# A nanobody against an antibiotic biosynthesis monooxygenase

The target was an antibiotic biosynthesis monooxygenase from the Bacteroidota/Chlorobiota group.

Target sequence: MPKPLIRIVTMTFRPECAAAFVQLFDSVSDRIRRSPGCRHLTLLRDVDHPARFTTYSVWDSQDHLDDYRATTLFETTWKETKSMFAEPPVATSYVVERSDGAITSNQPLAGT

Starting nanobody, numbered sequentially along the chain: EVQLVESGGGLVQAGGSLRLSCVASGIIISESLMAWYRQPPGNERDWVATIWRDGTFYADSVKGRFTVSRDNAKNTLYLQMNSLEPEDTATYYCWDNKEKIWGQGTLVTVSS

Folding the sequences together gives this model.
């Protein structure tokens, strides 16, 4: 079974946009989560930087993430999100090297 | 040409109320993230309130006292300020995120 991909994106927003971004995320998160191959989606807020947020998402593969990033859903959401940034986002992808917990809790091993 | 014109500032006693207006031209405010900022004398501009789509958002210092709203037919943004305190003294600015422009500002002075 292929190892899942973990995608971490950290975004820093202008003060007037931070809460509006959370509303945007809430309006699209279900659709993102239902994308083919998406196992998990969480939005985190930096405890020391209230306008800095991190999305933590888990995908079946890089191909699934690439397919999502090619959708109209992604293009529309990202275009709007980019207009709110105070600084460029930082994005990194990982595979799990070691795990002693359920950081990929929604694994697709279970059938429908 | 995009233009934002604030009005409604003035002198008010502590505990009083004031409503600011921002008339927009060259943009449709219902399609934009709009915000109020304020600049206390000798200080930087601080975010006050945001309206975007069906959401309103506020800085902690004004929550429960200030209300942002808009009238789409008049293309006008409002800030209702209640229970005013001397520390609310500032020049208040309207901000449009789509065109990245400021209004000229309107001065609010809250006396003890």
């Amino acid at each position: 079974m292929p190892k899942p991909l973990i995608r971490i994106v950290t975004m820093t927003f202008r003060p007037e946009c931070a809460a509006a971004f959370v509303q945007l995320f809430d309006s699209v998160s279900d659709r993102i989560r239902r994308s083919p191959g998406c196992r998990h989606l969480t939005l985190l807020r930096d405890v020391d930087h209230p306008a800095r947020f991190t999305t933590y998402s888990v995908w079946d593969s890089q191909d699934h993430l690439d397919d999502y990033r090619a959708t109209t859903l992604f293009e529309t959401t990202w275009k709007e999100t980019k207009s709110m940034f105070a600084e460029p986002p930082v994005a990194t992808s990982y595979v799990v090297e070691r795990s002693d917990g359920a950081i990929t809790s929604n694994q697709p091993l279970a059938g429908t | 040409e995009v233009q934002l014109v604030e009005s409604g500032g003035g002198l008010v006693q502590a505990g009083g109320s004031l409503r600011l207006s921002c008339v927009a031209s060259g943009i449709i405010i219902s399609e934009s993230l709009m915000a109020w900022y304020r600049q206390p004398p000798g200080n930087e501009r601080d975010w006050v309130a945001t309206i975007w789509r069906d959401g309103t958002f506020y800085a902690d210092s004004v929550k429960g006292r200030f209300t942002v709203s808009r009238d789409n037919a008049k293309n006008t943004l409002y800030l209702q300020m209640n229970s005013l305190e001397p520390e609310d003294t500032a020049t208040y600015y309207c901000w449009d995120n789509k065109e990245k422009i400021w209004g000229q500002g309107t001065l609010v002075t809250v006396s003890s």

Nothing was measured at the bench; all structures and effects on binding were computed.

## CDR2 at the target's Gln23

The first edit, p.Gly55Tyr, replaced a CDR2 glycine that only grazed the target's Gln23. Predicted affinity went up, and the mutant became the reference. Tyr55 packed against Gln23 and hydrogen-bonded to it, probably because tyrosine offers an amide both a flat ring and a polar group. Elsewhere, the binder's Trp52 also reached Gln23, and its Lys100 bonded to the backbone of the target's Ser83.

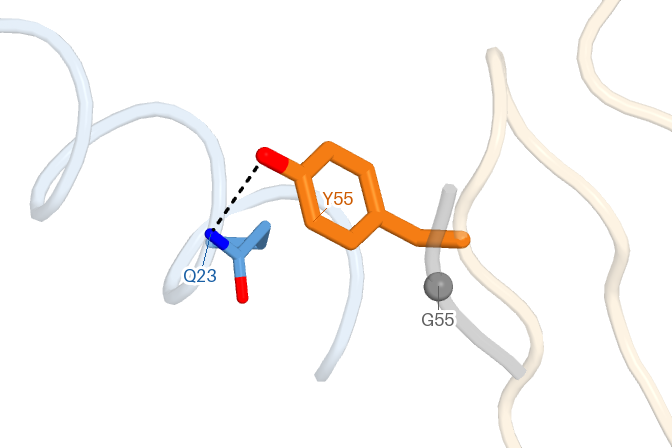
The p.Gly55Tyr edit beside Gln23, with the old side chain in gray, the new one in orange and target residues in blue. These views use one predicted model apiece and draw its polar contacts as dashes; some don't hold up in repeat predictions, and the text doesn't count them.

Next, p.Tyr55Ala removed the ring that lay against the target's Gln23 and bonded to it. Compared with the reference, this mutant showed a loss of predicted affinity. Ala55 scarcely met Gln23, so a methyl group was apparently too short to do the tyrosine's work.

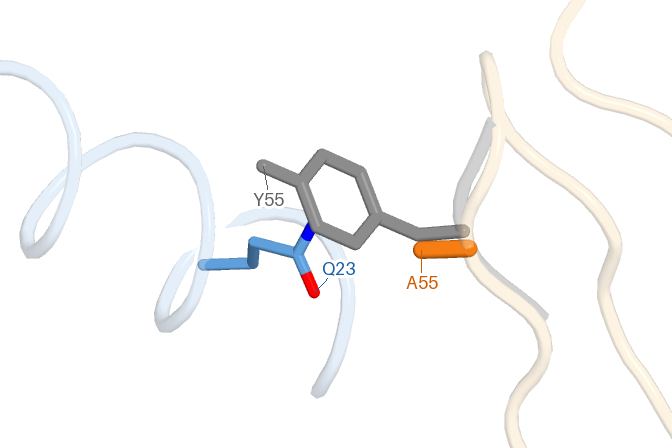
The p.Tyr55Ala edit beside the target's Gln23.

## CDR1 over Glu16 and Cys17

In CDR1, p.Leu33Pro changed a leucine resting on the target's Cys17. The edit strongly disfavored predicted binding, and Tyr55 alone remained as a change from the start. No reliable complex emerged, leaving no new contacts to inspect. Proline has less reach and restricts the backbone, and either could have disturbed the fit.

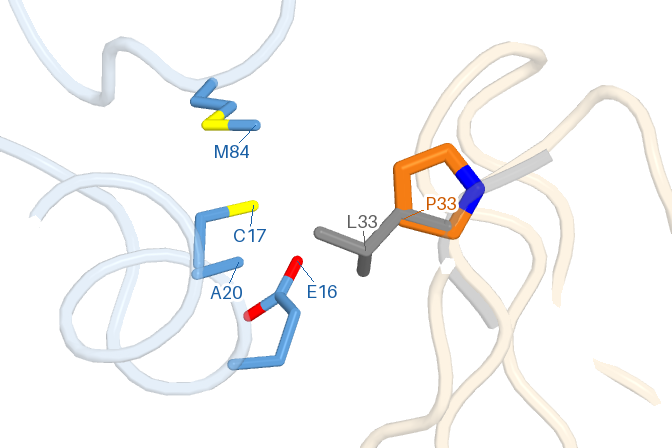
The p.Leu33Pro edit laid onto the reference pose, with the target's Glu16, Cys17, Ala20 and Met84.

The p.Ala35Leu edit enlarged a side chain that sat against the target's Glu16. The computed verdict was very unfavorable, and the mutant could not be placed with confidence. In the starting design, the binder's Tyr37, Trp47, Thr50 and Trp95 also surrounded Glu16, so there was probably no room for leucine.

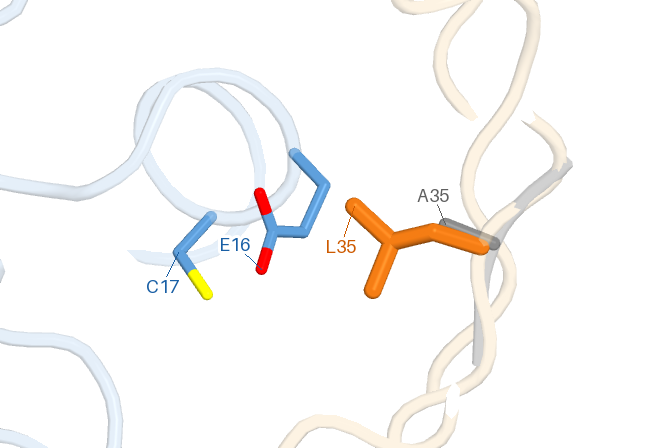
The p.Ala35Leu edit laid onto the reference pose, with the target's Glu16 and Cys17.

## CDR2 across the target's helices

The binder's Trp52, changed by p.Trp52Leu, covered the target's Ala20, Gln23, Leu24, Glu80 and Met84 and hydrogen-bonded to Glu80. This mutant was expected to bind far less tightly than the reference, and its position on the target was uncertain. Leucine kept the hydrophobic character but presumably could not match the indole's breadth, and it has no side-chain hydrogen-bond donor.

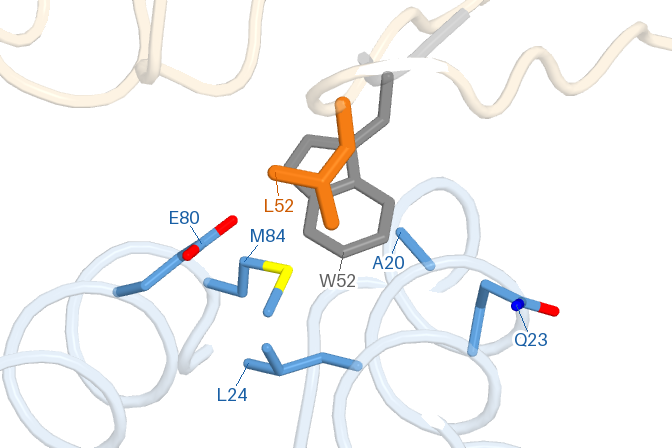
The p.Trp52Leu edit with the target's Ala20, Gln23, Leu24, Glu80 and Met84.

Next door, p.Arg53Glu reversed the charge of a residue that formed a salt bridge with the target's Glu80. Predicted affinity fell sharply, with no dependable binding geometry. The likely cost was the lost ion pair, perhaps compounded by repulsion between two carboxylates.

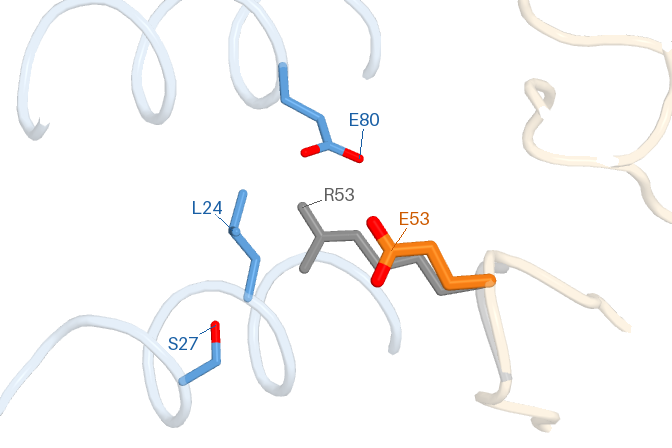
The p.Arg53Glu edit laid onto the reference pose, with the target's Leu24, Ser27 and Glu80.

With p.Phe57Ala, the binder gave up a ring lying across the target's Ala19, Ala20 and Gln23. Against the reference, the mutant showed a large loss of predicted affinity and no convincing complex. Two alanines make a low, nonpolar stretch of helix, which a phenyl ring could plausibly cover and a methyl group could not.

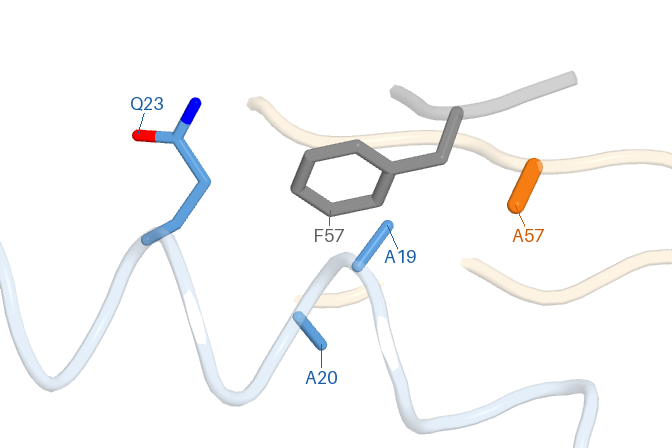
The p.Phe57Ala edit with the target's Ala19, Ala20 and Gln23.

## The Glu16 pocket and the Trp52 patch

The p.Ala35Thr edit made a modest addition to the binder's alanine against the target's Glu16. It weighed heavily against predicted binding, and the pose was unresolved. Although threonine could in principle bond to a carboxylate, even this small branched side chain seemed to be too much for the space.

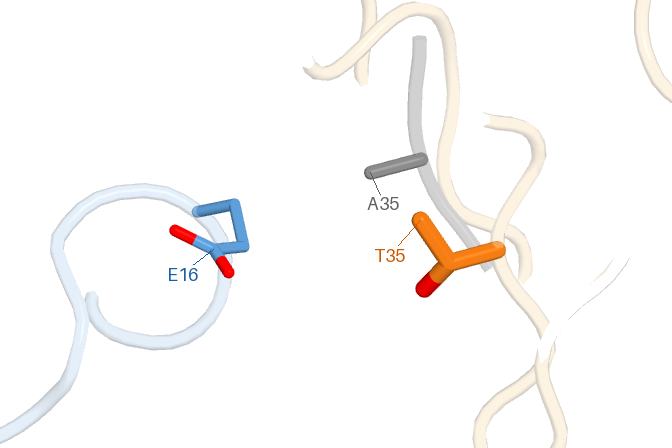
The p.Ala35Thr edit beside the target's Glu16.

At the same alanine, p.Ala35Arg offered the target's Glu16 an opposite charge in place of a simple packing contact. The prediction was strongly unfavorable, again without a trustworthy complex. Taken with leucine and threonine, this suggested that size governed position 35: a complementary charge is of little use if it cannot fit.

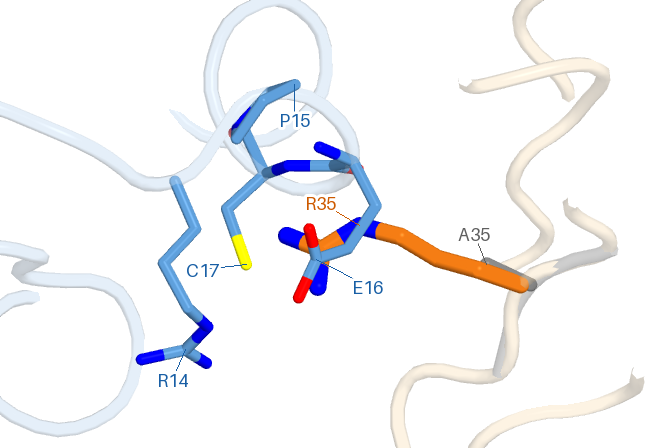
The p.Ala35Arg edit laid onto the reference pose, with the target's Arg14, Pro15, Glu16 and Cys17.

The p.Trp52Ile edit put a β-branched side chain where the binder's indole spanned the target's Ala20, Gln23, Leu24, Glu80 and Met84. The mutant was expected to bind much more weakly than the reference and had no well-defined pose. Both aliphatic replacements thus pointed to a need for the broad ring, its bond to Glu80, or both.

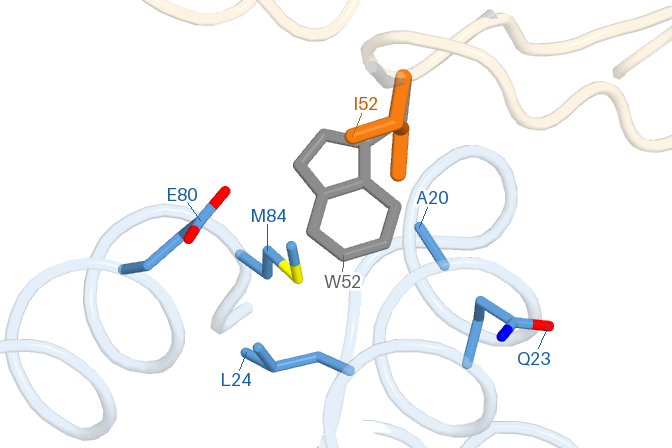
The p.Trp52Ile edit laid onto the reference pose, with the target's Ala20, Gln23, Leu24, Glu80 and Met84.

## CDR3 and CDR1 near Cys17 and Met84

In CDR3, p.Asn97Leu replaced an asparagine that hydrogen-bonded to the target's Arg14 and to the backbone of Ser83. Predicted affinity rose, and the mutant, carrying Tyr55 and Leu97, became the reference. Leu97 packed on the target's Cys17 and Met84, while the binder's Leu33 gained contact with Glu16 and its Lys100 lost the bond to Ser83. Covering two nonpolar, sulfur-containing side chains apparently outweighed the lost hydrogen bonds, which water may readily replace.

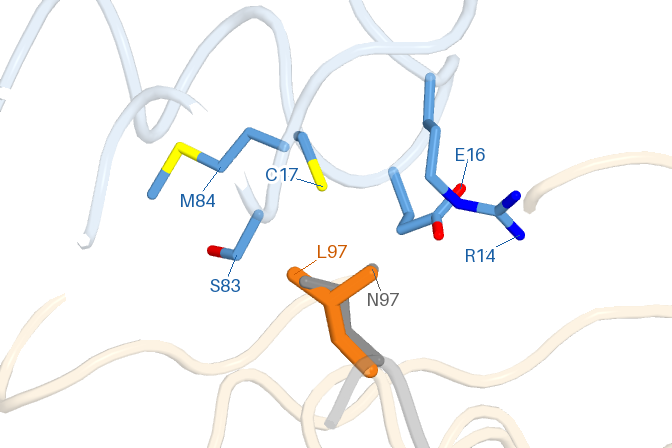
The p.Asn97Leu edit with the target's Arg14, Glu16, Cys17, Ser83 and Met84.

The p.Leu33Ile edit shifted the branch point of a binder side chain that now touched the target's Glu16 and Cys17. Relative to the reference, the mutant lost a great deal of predicted affinity. Ile33 packed on the target's Met84 instead of either former partner. As with proline, being nonpolar was not enough, which suggested that leucine's particular shape mattered.

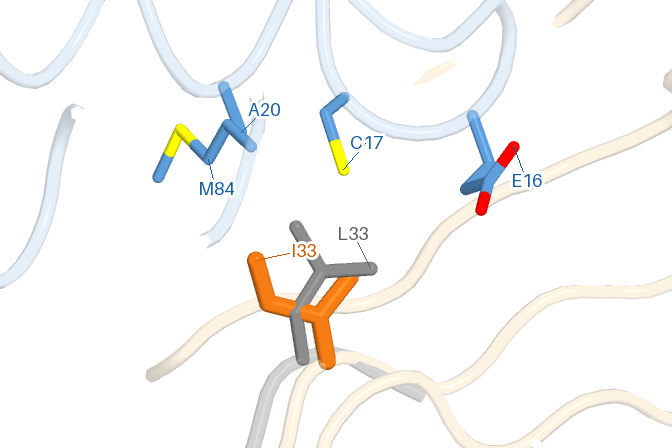
The p.Leu33Ile edit with the target's Glu16, Cys17, Ala20 and Met84.

## CDR2 at Glu80 and the Glu16 backbone

The p.Arg53His edit put an imidazole in place of the binder's salt-bridge partner for the target's Glu80. It markedly disfavored predicted binding, and no credible complex was obtained. Histidine is shorter than arginine and mostly uncharged at neutral pH, so it probably could not maintain the pairing.

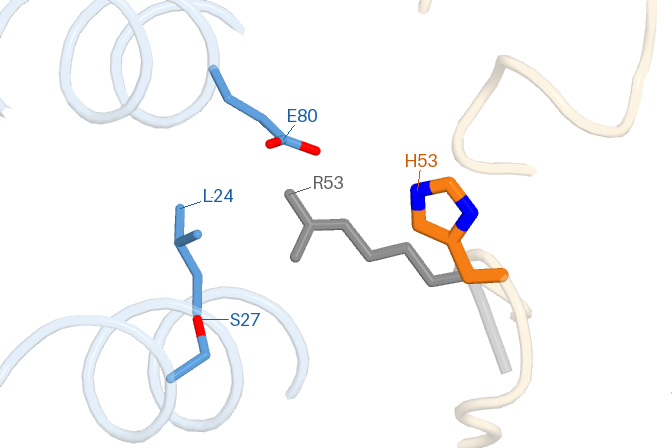
The p.Arg53His edit laid onto the reference pose, with the target's Leu24, Ser27 and Glu80.

The binder's Thr50, changed by p.Thr50Tyr, hydrogen-bonded to the backbone of the target's Glu16. The computed effect was highly unfavorable, and the mutant's placement was unreliable. Tyrosine also has a hydroxyl, but carries it much farther out, on a ring that would probably crowd this close approach to the target's main chain.

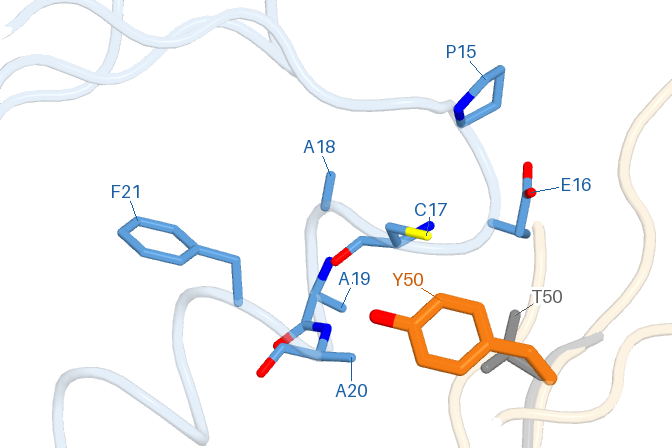
The p.Thr50Tyr edit laid onto the reference pose, with the target's residues from Pro15 to Phe21.

The p.Arg53Gly edit removed altogether the side chain paired with the target's Glu80. This mutant was expected to bind far less well than the reference and could not be positioned confidently. Since glycine brings neither bulk nor a repelling charge, losing the arginine seemed sufficient explanation, though a looser loop may have contributed.

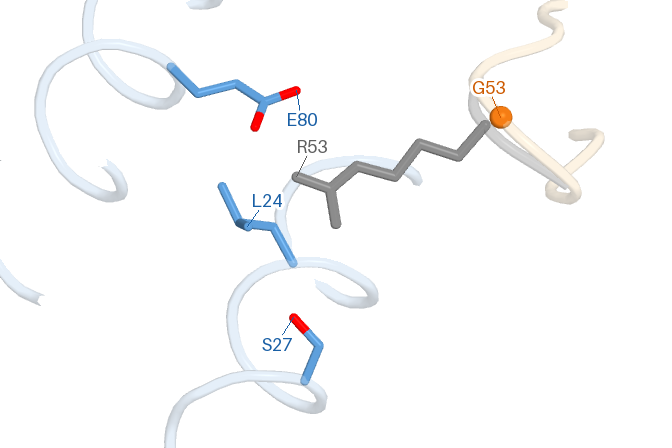
The p.Arg53Gly edit laid onto the reference pose, with the target's Leu24, Ser27 and Glu80.

## CDR3 between Cys17 and Met84

With p.Leu97Met, a longer, unbranched side chain replaced the binder's leucine on the target's Cys17 and Met84. Predicted affinity dropped steeply. Met97 lay against the target's Ser83 and had neither of leucine's contacts. The site appeared to favor a compact shape over hydrophobicity as such, although the contacts alone did not explain so large a drop.

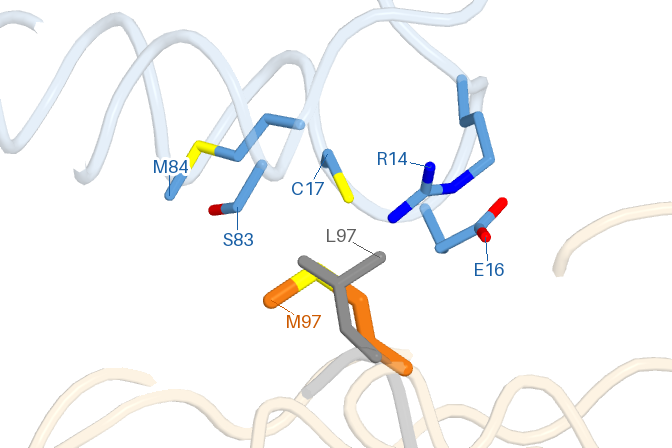
The p.Leu97Met edit with the target's Arg14, Glu16, Cys17, Ser83 and Met84.

The p.Leu97Trp edit brought a much larger ring system to the same contact with the target's Cys17 and Met84. Compared with the reference, the mutant showed a severe loss of predicted affinity and no settled pose. An indole was probably too large for a space that had accommodated asparagine and leucine.

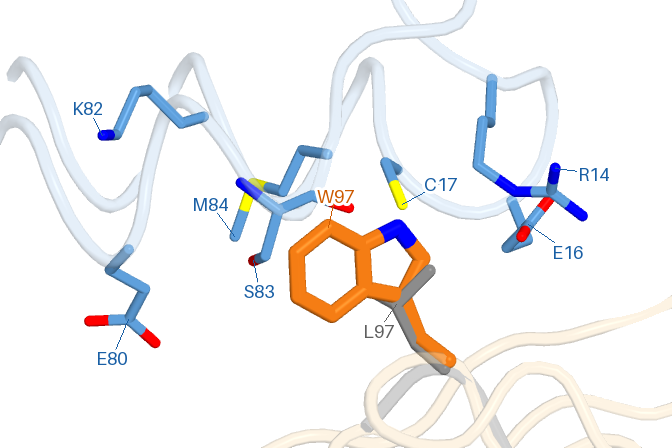
The p.Leu97Trp edit laid onto the reference pose, with target residues including Arg14, Cys17, Ser83 and Met84.

## CDR2 at Glu80 and Gln23

The p.Arg53Leu edit substituted a hydrophobic side chain for the arginine bridging to the target's Glu80. It worked strongly against predicted binding, leaving the complex ill defined. Glutamate, histidine, glycine and leucine all lacked a long, positively charged side chain, the simplest explanation for their shared result.

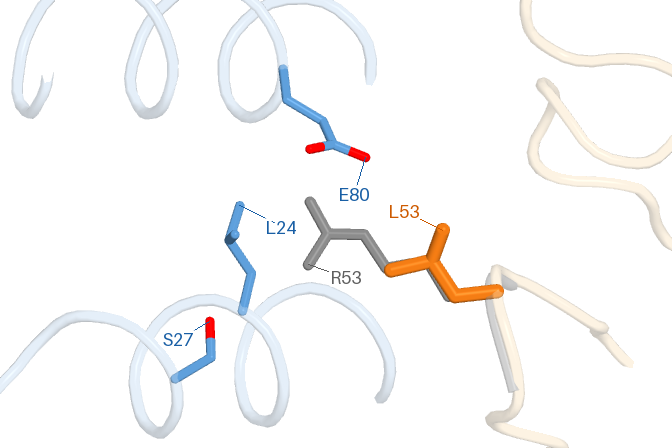
The p.Arg53Leu edit laid onto the reference pose, with the target's Leu24, Ser27 and Glu80.

The p.Tyr55Gly edit restored the original glycine, with Leu97 now present, removing the ring that packed on and bonded to the target's Gln23. The prediction was unfavorable, and the reference was kept. Gly55 hardly reached Gln23, and the binder's Trp52 lost its packing on Gln23 and Glu80 along with its hydrogen bond to Glu80. Tyr55 therefore seemed to help both directly and by supporting the tryptophan.

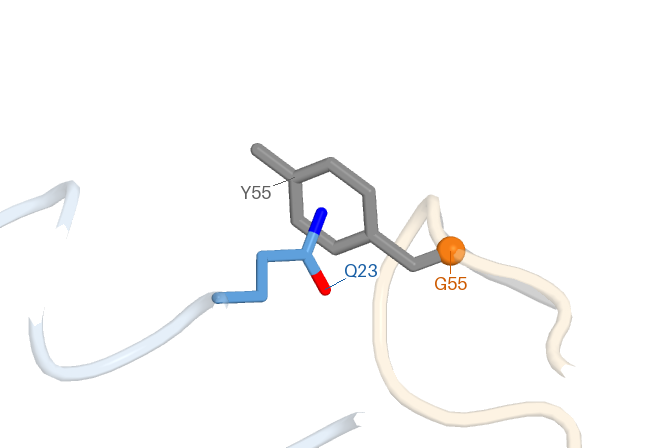
The p.Tyr55Gly edit beside the target's Gln23.

## The whole interface

The best design was p.Gly55Tyr/p.Asn97Leu. It was predicted to bind far better than the starting nanobody, with a confidently modelled interface.

Final sequence: EVQLVESGGGLVQAGGSLRLSCVASGIIISESLMAWYRQPPGNERDWVATIWRDYTFYADSVKGRFTVSRDNAKNTLYLQMNSLEPEDTATYYCWDLKEKIWGQGTLVTVSS

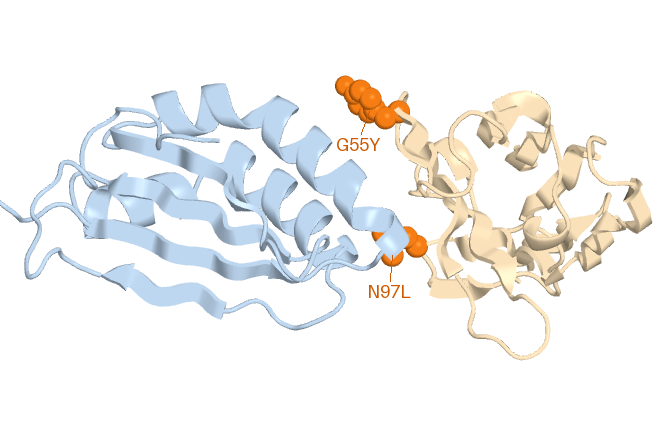
The final complex, with the target in pale blue, the binder in pale orange and the side chains that differ from the start as orange spheres.

The predictions favored a binder that closely enclosed the target's Glu16. That meant a small alanine at position 35, threonine at 50 bonding to the target's backbone, and leucine at 33 covering Glu16 and Cys17. The binder's Tyr37 and Trp95 hydrogen-bonded to Glu16, and its Trp47 packed on Pro15 and Glu16, though these three were never varied.

Across the target's helices, the predictions favored broad aromatic side chains: Trp52 over Ala20, Gln23, Leu24, Glu80 and Met84, Phe57 over Ala19 and Ala20, and Tyr55 both packing on and bonding to Gln23. The target's Glu80 called for the long, positive side chain of Arg53, and its Cys17 and Met84 for a compact, nonpolar leucine at 97.

The changes to avoid, by these predictions, were added bulk at binder positions 35 and 50, smaller nonaromatic residues at 52, 55 and 57, and loss of the charge at 53. At 33 and 97, even the seemingly conservative exchanges of leucine for isoleucine and methionine, respectively, were computed to be costly.